A binder for this site on the large ribosomal subunit protein uL24, from an unclassified Candidatus Hydrogenedentes, must satisfy two kinds of chemistry at once. Nonpolar side chains on the target's strands and loops offer surface to bury, while nearby lysines and arginines need either water or a polar partner.

The target sequence is: MYIRKKDIVVVTRGRYKGRRGRVLEVYTKKNTLLVEGVNIRKHHTKPGRKSQSGGIIEREAPIHISNVMGWCANVNAPSKILMKKLSDGSRVRIWKVTGETVD

The starting design, a helical minibinder of 67 residues, is: GEEEEEKLEAIKKIFRRIAEEGGREELLEYIRIFIEVYRDAEEYEIAKRIFEIALEVFEELREEEQQ

All structures and effects on binding described here are computed, and none has been tested by experiment.

At the start, the binder's second helix lays Tyr30, Ile33, Phe34, Val37 and Tyr38 across a target patch that includes Val10, Met69, Trp71 and Pro78. Binder Glu26, Asp40 and Glu43 form salt bridges, and Ile14 reaches in from the first helix. Each trial adds a mutation to the best design so far, called the reference.

With Ile33→Val, the binder is predicted to hold the target about as before. The shorter side chain leaves target Met69 for Val10, Thr12 and Pro78, while binder Asp40 loses its salt bridge. One nonpolar contact seems to substitute for another, and the starting design remains the reference.

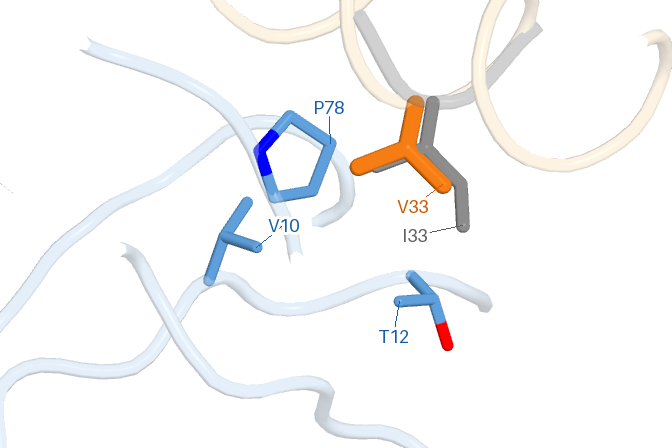
Ile33→Val with the old binder laid onto the new pose, showing the old side chain in gray, the new in orange, and target Val10, Thr12 and Pro78 in blue. Dashes in these pictures mark polar contacts in a single prediction; the text counts only contacts that most of the models share.

The next trial evaluates Lys7→Ser, and the modeled binding is about as tight as the reference's. This first-helix lysine only grazes target Asn76, and serine finds no steady partner, so there appears to be little to lose in this setting. Lysine stays.

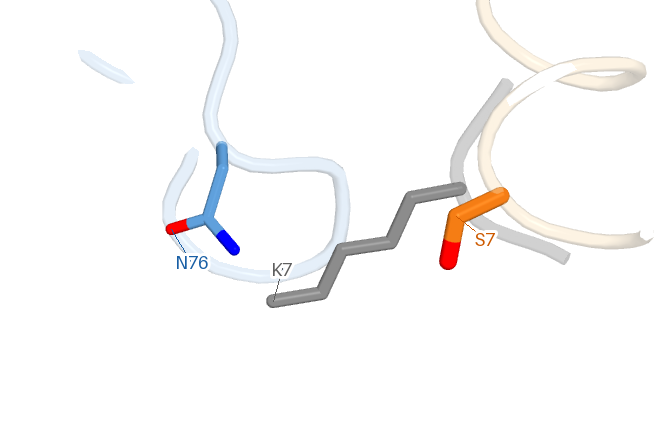
Lys7→Ser beside target Asn76.

Swapping in Ala10→Leu is expected to leave a roughly equivalent binder. Leucine reaches from the first helix to rest against target Val75, which alanine scarcely meets. Losses elsewhere, including the salt bridge of binder Asp40, may offset the extra packing, and the mutation is set aside.

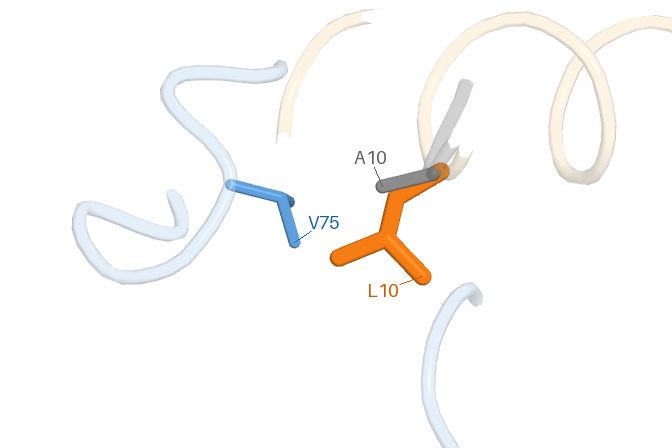
Ala10→Leu beside target Val75.

For Ile14→Leu, predicted binding is essentially unchanged. Isoleucine spans target Val75 and Val97, whereas leucine keeps only Val97. Binder Tyr30 and Tyr38 lose their hydrogen bonds to the target backbone, but new packing by binder Ile18 and Tyr30 may compensate. The reference stands.

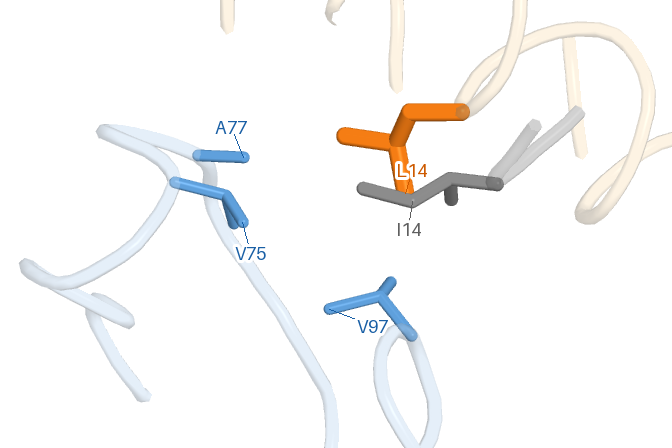
Ile14→Leu among target Val75, Ala77 and Val97.

Carrying Tyr30→Ser, the design is predicted to bind far worse than the reference. Tyrosine covers target Pro78 and Val97 and hydrogen-bonds to the Pro78 backbone. With serine, the binder cannot be placed reliably, so its contacts are unknown. Serine retains a hydroxyl but presumably lacks the reach and packing surface of the ring. Tyrosine is kept.

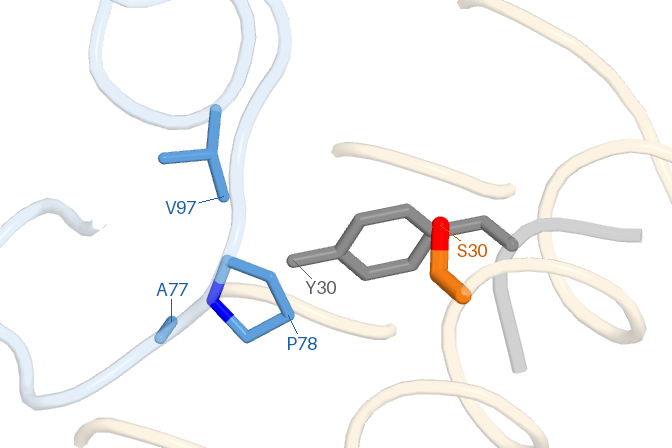
Tyr30→Ser with target Ala77, Pro78 and Val97.

In the model, Asp40→Gln leaves binding about where it was. Aspartate, late in the second helix, forms a salt bridge with target Lys17. Neutral glutamine instead hydrogen-bonds to that residue's backbone and lies against target Gly18, while binder Glu43 loses its pairing with target Arg20. The exchange appears even and is not adopted.

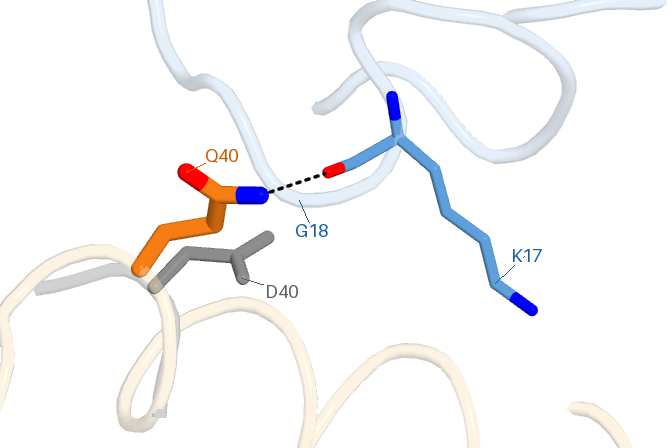
Asp40→Gln near target Lys17 and Gly18, with the old binder laid onto the new pose.

With Val57→Ala, the expected affinity is much the same. This position lies in the third helix, and neither side chain has a steady contact with the target. Some contacts shift elsewhere without evident benefit, and valine remains.

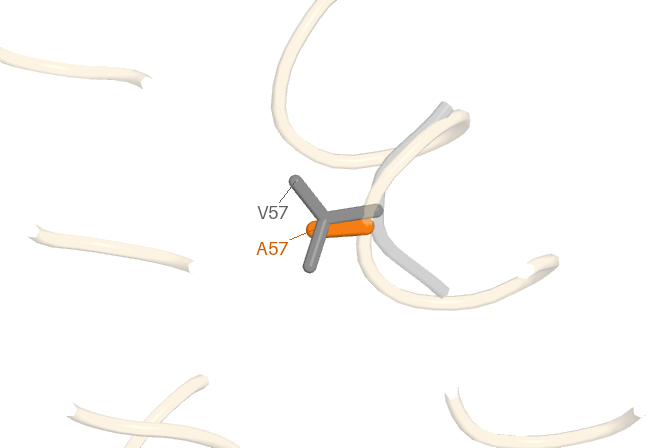
Val57→Ala with the old binder superposed on the new pose and no target residue near enough to draw.

The mutation under evaluation is now Asp40→Glu, and it gives a tighter predicted binder than the reference. Longer by one methylene, the side chain leaves target Lys17, packs against Gly18 and Arg19, and forms a salt bridge with Arg19. Binder Ile33 gains packing on target Val10 and Pro78, although binder Glu43 loses its salt bridge. Since glutamine has similar length but brings no gain, reach and negative charge probably matter together. This design becomes the reference.

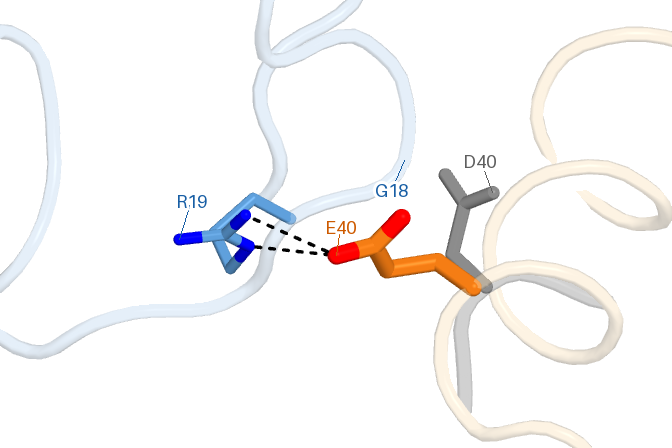
Asp40→Glu near target Gly18 and Arg19, with the old binder laid onto the new pose.

Swapping in Glu40→Tyr is predicted to weaken binding. The ring still lies against target Arg19, but the salt bridge and the contact with target Gly18 disappear. Packing on the arginine evidently cannot replace what the carboxylate provides, so Glu40 is retained.

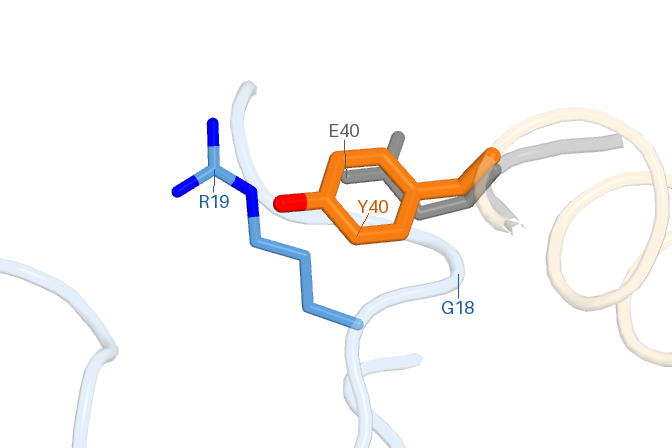
Glu40→Tyr beside target Gly18 and Arg19.

For Ile33→Val, now tried alongside Glu40, computed binding holds about level. Both side chains meet target Val10, Thr12 and Pro78, which suggests that isoleucine's extra carbon adds little. The reference keeps isoleucine.

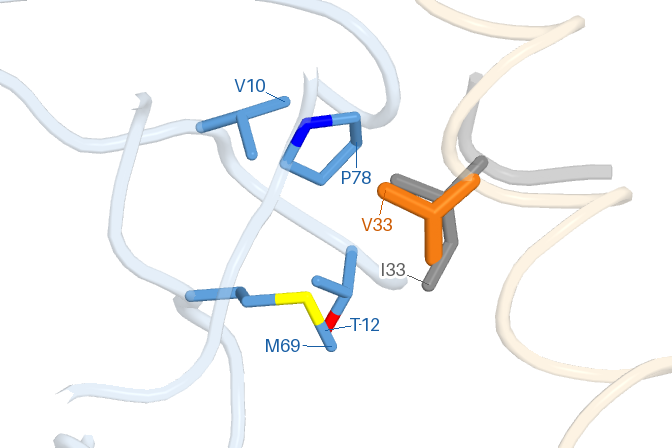
Ile33→Val among target Val10, Thr12, Met69 and Pro78.

Carrying Arg32→Asp, the binder is expected to bind better than the reference. Arginine on the second helix brushes target Lys17, placing like charges near each other. Aspartate forms a salt bridge with that lysine, and binder Phe34 gains contact with target Asn76. Turning a possible repulsion into an attraction is the likely benefit, and Asp32 joins Glu40 in the reference.

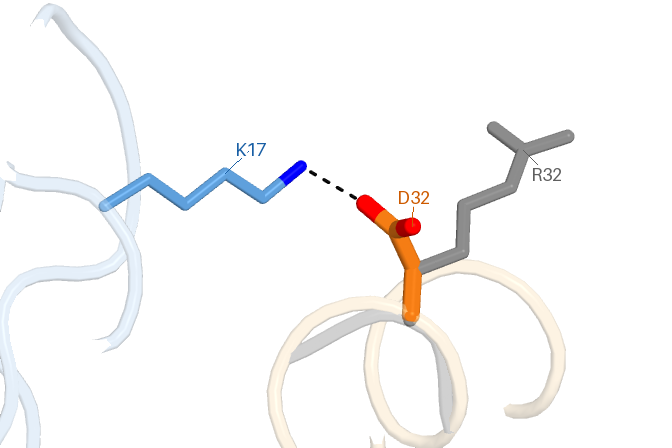
Arg32→Asp beside target Lys17.

In the model, Tyr38→Ala leaves the design far worse at binding. Tyrosine rests against target Trp71 and hydrogen-bonds to the backbone of Asn76, whereas alanine makes no lasting contact. Ring and hydroxyl are removed together, so their contributions cannot be separated. The mutation is discarded.

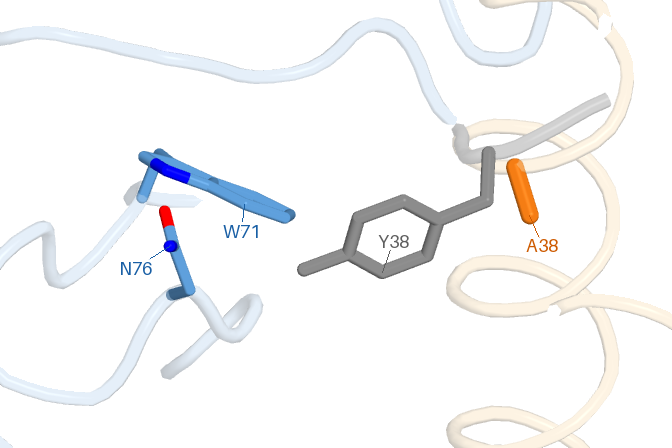
Tyr38→Ala with target Trp71 and Asn76.

With Val37→His, the binder is predicted to hold the target far less avidly. Valine nestles among target Val10, Gly18, Arg20 and Trp71. Histidine adds a hydrogen bond to the Gly18 backbone but loses Val10. The contacts alone hardly explain so large a decline; a bigger, polar ring may be costly to bury here. Valine stays.

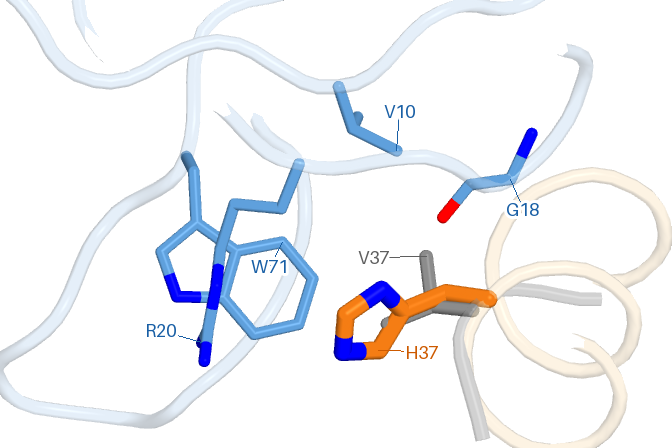
Val37→His among target Val10, Gly18, Arg20 and Trp71.

Val37→Arg is evaluated next, and the modeled binder is far looser than the reference. No dependable arrangement of the complex emerges to compare with valine's packing. Taken with histidine, the result suggests that this spot poorly accommodates large polar side chains, and valine is again kept.

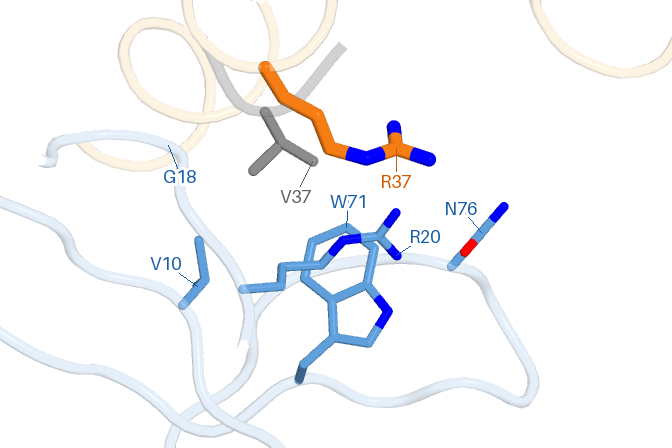
Val37→Arg with target Val10, Gly18, Arg20, Trp71 and Asn76.

Swapping in Phe34→Thr yields a far stronger predicted binder. Phenylalanine covers target Asn76, Ala77 and Pro78, while threonine touches only Pro78. Binder Lys7, however, now packs along target Val75 and Asn76 and hydrogen-bonds to the backbone of Ala73. Removing the bulky ring from the second helix plausibly lets the first helix settle against this loop, so a residue can lose contacts while the interface benefits. Thr34 enters the reference.

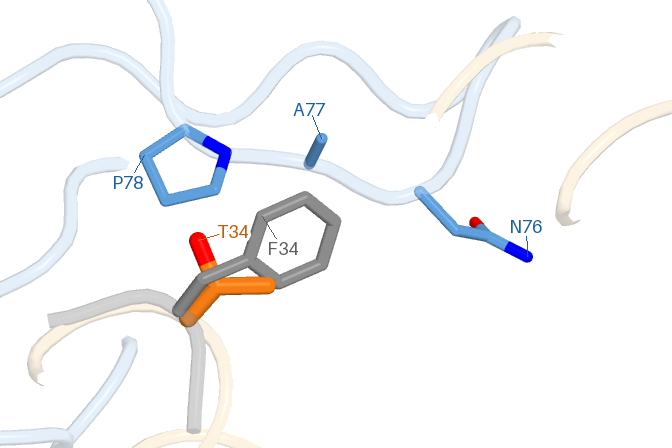
Phe34→Thr beside target Asn76, Ala77 and Pro78.

For Glu36→Arg, predicted binding stays close to that of the reference. The second-helix glutamate lies against target Lys17 and Gly18; arginine keeps the Lys17 contact but brings a like charge close. The contacts do not explain why this costs so little, though water may screen the charges. Glutamate remains.

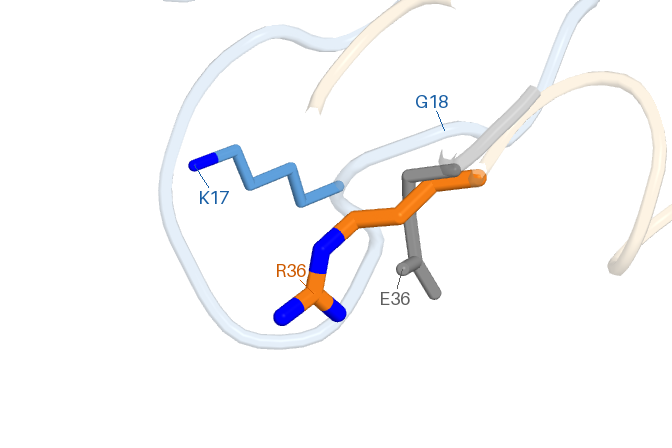
Glu36→Arg near target Lys17 and Gly18.

Carrying Ile33→Met, the binder is computed to bind worse. Isoleucine in the current reference meets target Val10, Thr12 and Lys17. Methionine meets Thr12 and Pro78, and binder Tyr30 loses touch with target Met69. Since valine is tolerated in earlier backgrounds, a compact, β-branched side chain probably fits better than a long, flexible one. The mutation is not kept.

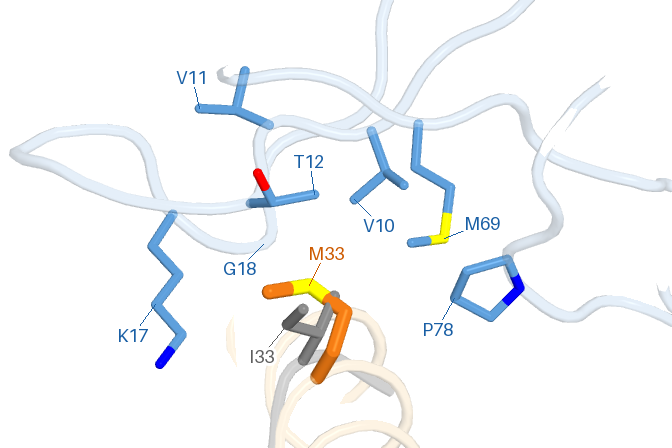
Ile33→Met among target residues including Val10, Thr12, Lys17, Met69 and Pro78.

The best design overall carries Arg32→Asp/Phe34→Thr/Asp40→Glu and is predicted to bind far better than the start, with a confidently modeled interface. Its sequence is: GEEEEEKLEAIKKIFRRIAEEGGREELLEYIDITIEVYREAEEYEIAKRIFEIALEVFEELREEEQQ

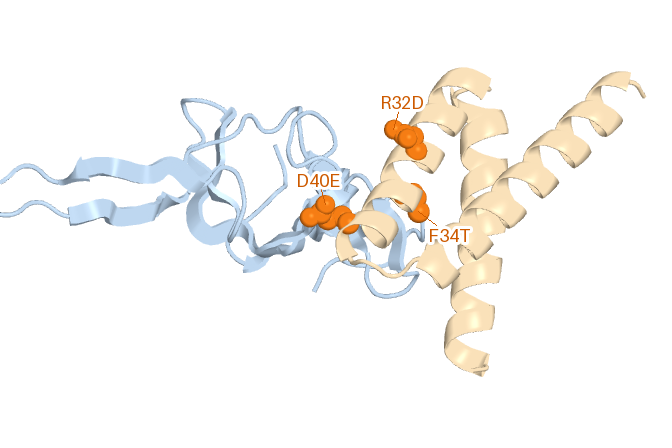
The whole final complex, with the target pale blue, the binder pale orange and the side chains that differ from the start as orange spheres.

For this target, the predictions favor a binder whose second helix carries most of the interface. Tyrosines at binder positions 30 and 38 combine ring packing, on target Pro78 and Trp71 respectively, with hydrogen bonds to the target backbone. Between them, compact side chains do best: isoleucine or valine at 33, threonine at 34 and valine at 37. Threonine appears to leave room for binder Lys7, which joins Ala10 and Ile14 around target Val75.

Along the basic edge, the predictions favor aspartate at binder position 32 for target Lys17 and glutamate at 40 for target Arg19, whereas charge at binder position 36 matters little. They argue against trimming either tyrosine to a small residue, placing a large polar side chain at 37, or using methionine at 33, phenylalanine at 34 or tyrosine at 40.